A phenylalanine at the very end of the target's chain marked one edge of the binding site, which ran across neighboring strands and a largely nonpolar helical face. The target was a Burkholderiaceae vanillate O-demethylase oxidoreductase sequence, of flavodoxin reductase (ferredoxin-NADPH reductase) family 1. All structures and binding effects described here came from prediction, not laboratory measurement.

Target sequence: MSDSSQKALLFAAGIGITPLLAMAQELAFNQRPFDLHYFARSTEFAAFQDRLSNMEHSGNVHYHYGLTPEATERAVGYAVEAVPSNTHAYCCGPTAFMDVVVAHARQWIYPGNIHLEYF

Starting minibinder, 64 residues: DEEEEEELEELAEELEREKEEHEEAMVRWMRFLPGVDPRRMLRSFREEFGEYAEEVLREARRRQ

The binder presented two helices and their connecting loop to the site. Each candidate was a single change to the working design, the best obtained up to that point.

Changing arginine 28 to glutamate was predicted to leave binding essentially unaltered. In the binder's first helix, the arginine had only grazed target Leu116, and the glutamate found no lasting partner. Arg28 was kept.

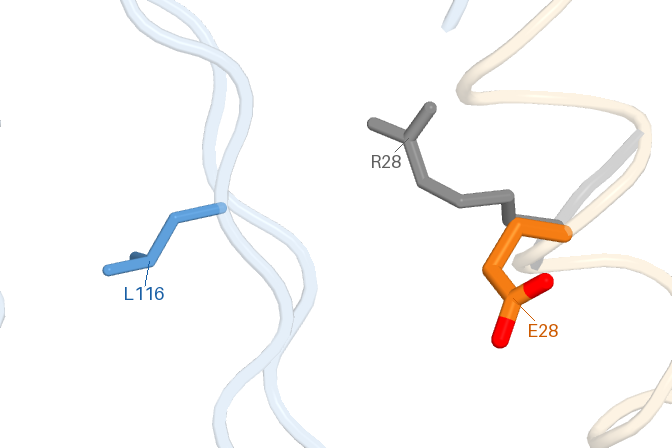
Arginine 28 to glutamate near target Leu116, with the old side chain gray, the new one orange and target residues blue. In every panel, a dashed line is a polar contact in that particular model; the text goes by what most predictions agree on, which may be fewer bonds.

With serine 44 changed to threonine, the binder outperformed the working design in prediction and replaced it. This second-helix position traded a hydrogen bond to target Gln25 for packing against target Ala22, plausibly through the added methyl group. Binder Glu48 also gained a hydrogen bond to that alanine's backbone.

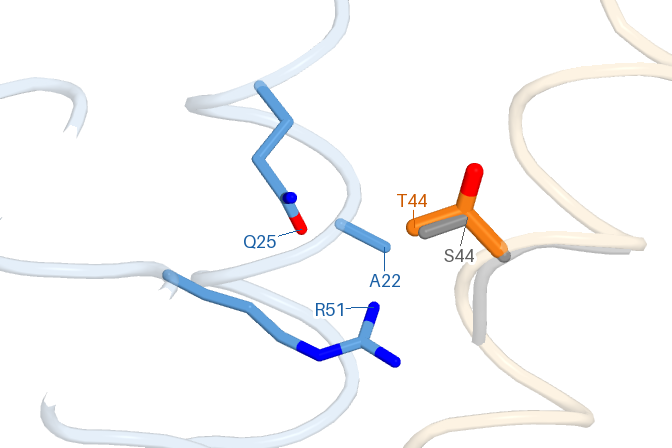
Serine 44 to threonine, with target Ala22, Gln25 and Arg51.

For the candidate changing phenylalanine 32 to isoleucine, predicted association was strongly disfavored. The ring, at the end of the first helix, had rested on target His88 and His115; isoleucine kept His115 but exchanged His88 for Tyr90. Binder His22 also lost its hold on target Glu117, suggesting that the ring helped seat the whole helix.

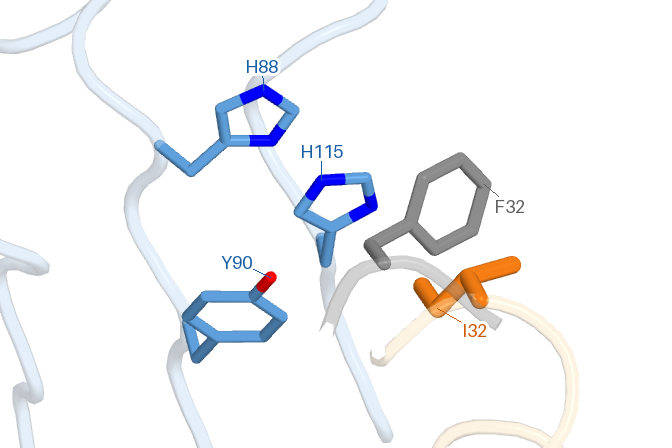
Phenylalanine 32 to isoleucine, with target His88, Tyr90 and His115.

Changing proline 34 to tryptophan severely impaired predicted binding. The proline's backbone had hydrogen-bonded from the binder's loop to target Arg32. The variant could not be placed reliably on the target, so no particular contact could be blamed.

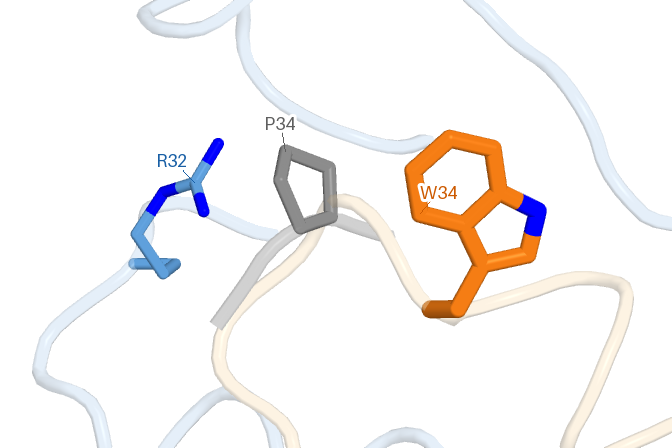
Proline 34 to tryptophan, laid onto the earlier design's pose beside target Arg32.

With phenylalanine 49 changed to leucine, the modelled binder underperformed the working design. This second-helix side chain shifted from target Thr18 to Ile15, while binder His22 lost contact with target Pro19 and a backbone hydrogen bond to Glu117. The larger ring may have supported the packing of both helices.

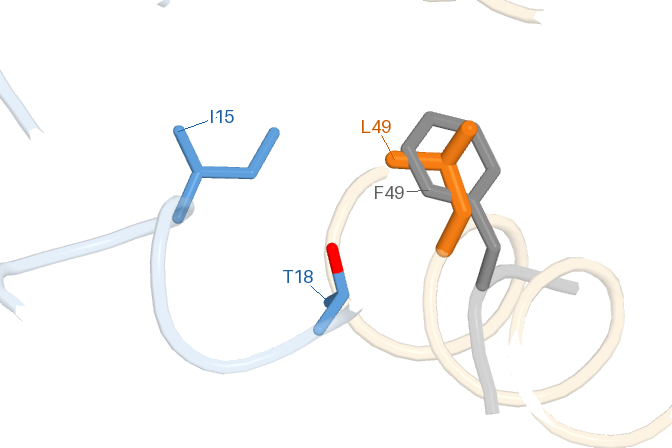
Phenylalanine 49 to leucine, with target Ile15 and Thr18.

Changing glutamate 48 to leucine gave an association that was computed to be more favorable, and the change was carried forward. The second-helix glutamate had formed a salt bridge with target Arg51 and a hydrogen bond to Ala22. Leucine gave these up but still packed against target Leu21, Ala22, Phe48 and Arg51, and added Thr18. This mostly nonpolar patch probably suited a hydrocarbon better, and binder Glu47 took up a salt bridge with the arginine.

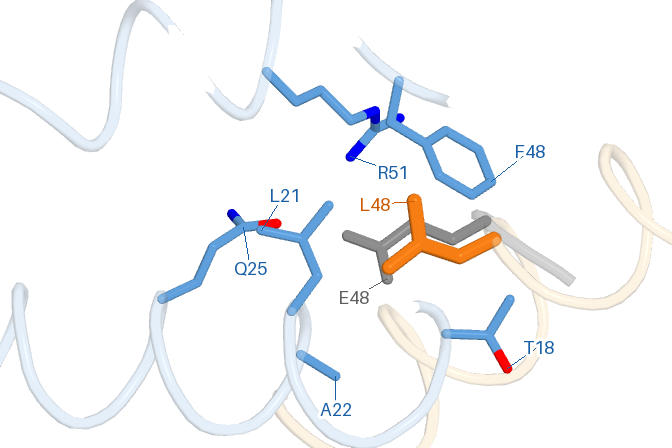
Glutamate 48 to leucine, with target Thr18, Leu21, Ala22, Gln25, Phe48 and Arg51.

Changing glutamate 51 to phenylalanine made no clear difference to expected binding, and was not adopted. One helical turn further along, the ring retained contact with target Phe48 and added Ala47, but forfeited a salt bridge to target Arg51. Gains and losses apparently balanced.

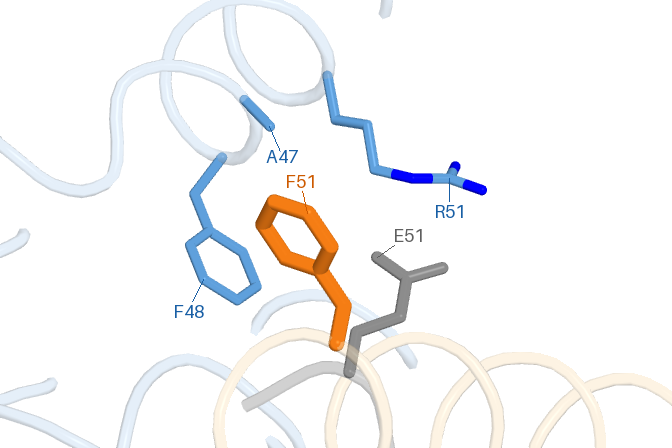
Glutamate 51 to phenylalanine, with target Ala47, Phe48 and Arg51.

With proline 34 changed to serine, the binder was predicted to perform like the working design, which stayed unchanged. Serine preserved the backbone hydrogen bond to target Arg32 and touched target Met1. The loop therefore seemed not to require proline, and the earlier tryptophan may simply have been too bulky.

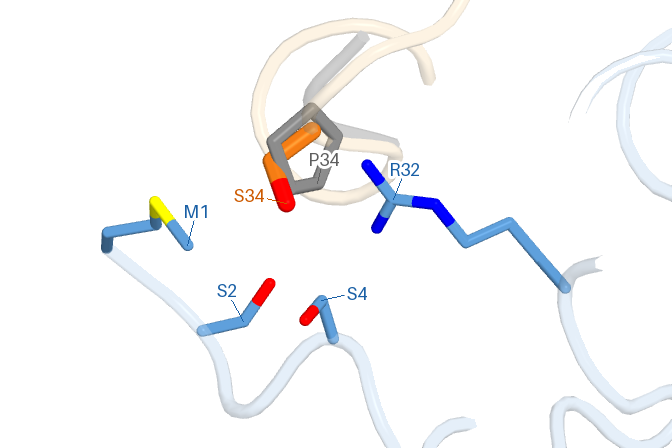
Proline 34 to serine, with target Met1, Ser2, Ser4 and Arg32.

For the candidate changing phenylalanine 45 to leucine, modelled association was disfavored. Both side chains packed from the second helix onto target Thr18 and Pro19, but with leucine, binder Phe32 lost target His88, Gly35 lost target Asn30, and Met41 lost target Ala22. The smaller residue may have let the binder settle differently.

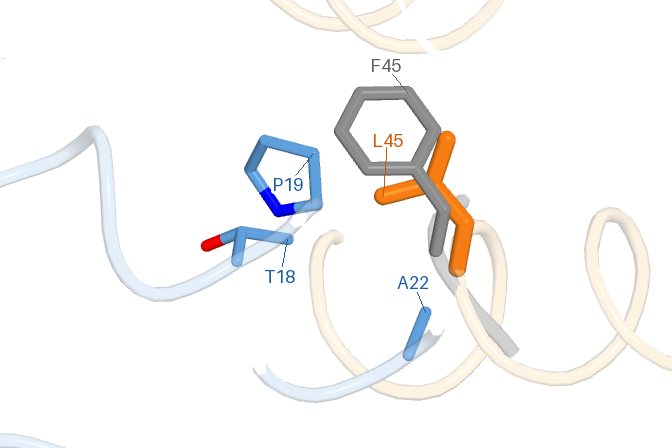
Phenylalanine 45 to leucine, with target Thr18, Pro19 and Ala22.

Changing aspartate 37 to leucine had little effect on predicted binding, and the aspartate remained. Either residue hydrogen-bonded to target Glu26 through the binder's loop backbone, which probably explained the indifference to side chain.

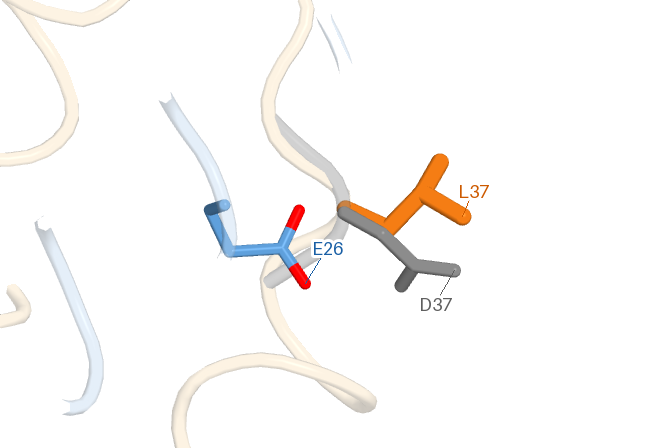
Aspartate 37 to leucine, with target Glu26.

With methionine 41 changed to alanine, the binder surpassed the working design in prediction and succeeded it. The second-helix methionine had touched target Ala22, Met23 and Glu26, whereas alanine reached only Glu26. However, binder Met26 now packed on target Met23, and binder Leu33 on target Leu27. Removing bulk apparently allowed neighbors to fit more closely.

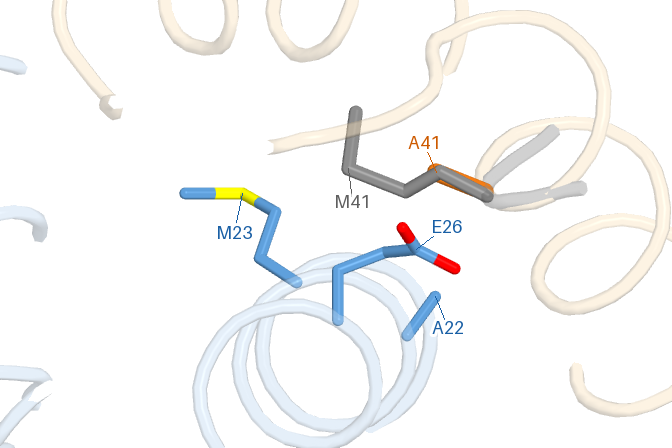
Methionine 41 to alanine, with target Ala22, Met23 and Glu26.

Changing histidine 22 to phenylalanine produced a more favorable predicted association, and this too was carried forward. By this stage the first-helix histidine packed on target Pro19 and Phe119, without its original hydrogen bonds to Glu117. Phenylalanine kept that packing and extended it to target Ile15, Cys92 and Glu117. A nonpolar ring seemed to fill this space better, even though binder Glu21 came close to the like-charged Glu117.

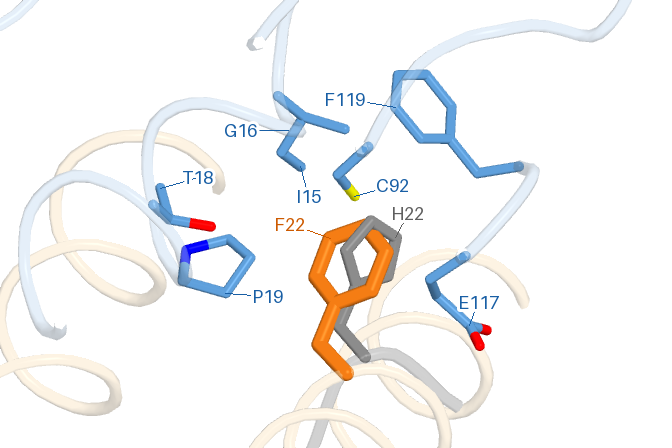
Histidine 22 to phenylalanine, with target Ile15, Gly16, Thr18, Pro19, Cys92, Glu117 and Phe119.

Changing alanine 41 to arginine weakened predicted binding. Like the earlier methionine, arginine reached target Ala22 and Met23, and binder Met26 again lacked its contact with Met23. Long side chains here appeared to crowd out a better arrangement, so alanine stayed.

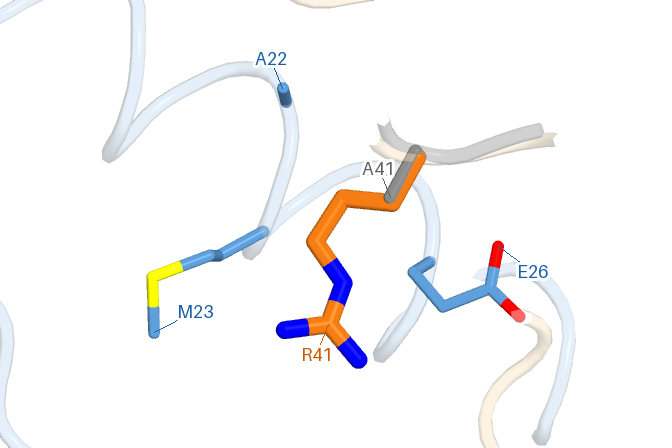
Alanine 41 to arginine, with target Ala22, Met23 and Glu26.

With glutamate 18 changed to aspartate, the modelled binder matched the working design without replacing it. The first-helix glutamate had merely brushed target Ile15 and Phe119, and the shorter acid brushed only Phe119.

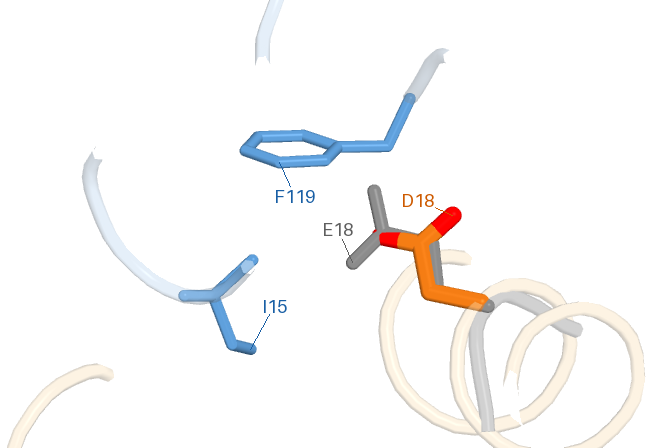
Glutamate 18 to aspartate, with target Ile15 and Phe119.

For the candidate changing glutamate 18 to isoleucine, expected association was on par with the working design, and glutamate was retained. Isoleucine likewise only skimmed target Phe119, suggesting that this position lay too far out for its chemistry to matter much.

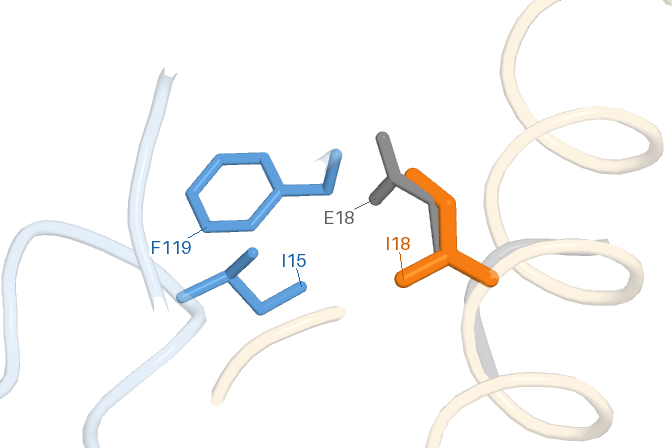
Glutamate 18 to isoleucine, with target Ile15 and Phe119.

Changing leucine 15 to aspartate impaired predicted binding. The binder's leucine had made only glancing contact with target Ile15, and aspartate made no steady contact, while binder Phe49 lost target Thr18. So small a direct role hardly explained the result; aspartate may have destabilized the first helix or its packing against the second.

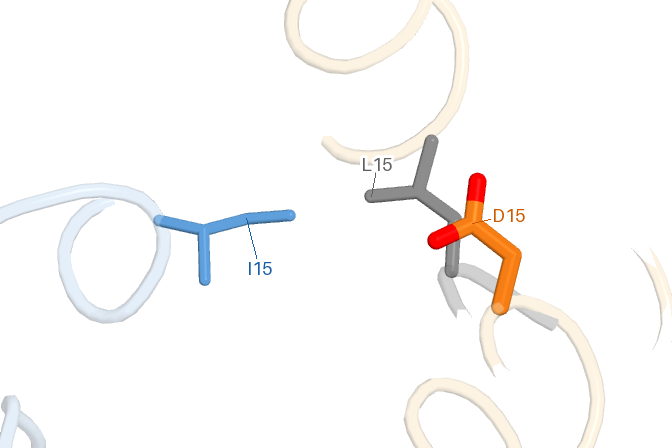
Leucine 15 to aspartate, with target Ile15.

The best design overall combined serine 44 to threonine, glutamate 48 to leucine, methionine 41 to alanine and histidine 22 to phenylalanine. It was predicted to bind far better than the starting design, with a confidently modelled interface.

Final sequence: DEEEEEELEELAEELEREKEEFEEAMVRWMRFLPGVDPRRALRTFRELFGEYAEEVLREARRRQ

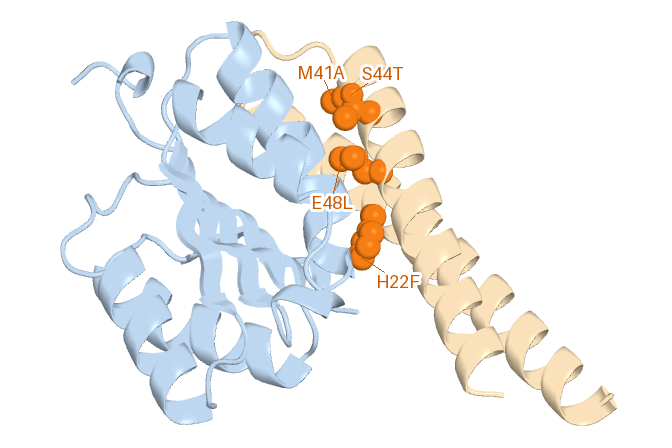
The final complex, with the target pale blue, the binder pale orange and side chains differing from the start as orange spheres.

Taken together, the predictions favored a nonpolar, largely aromatic binding face. In the binder's first helix, they favored Phe22 over target Pro19 and Phe119, and Phe32 against the target's strand histidines. Between these, binder Trp29 lay across target Leu20, Met23, Tyr90 and His115 to Glu117, although it was never varied. In the second helix, they favored Phe45 and Phe49 near target Thr18, leucine at 48, and compact Ala41 and Thr44 against the target helix. Binder Tyr52 and the salt bridge from binder Arg40 to target Glu26 contributed further contacts, both untested.

The loop bonded largely through its backbone, and binder positions 18, 28, 37 and 51 tolerated the substitutions tried. The predictions argued against smaller aliphatic residues at binder positions 32, 45 and 49, long side chains at 41, tryptophan at 34 and aspartate at 15.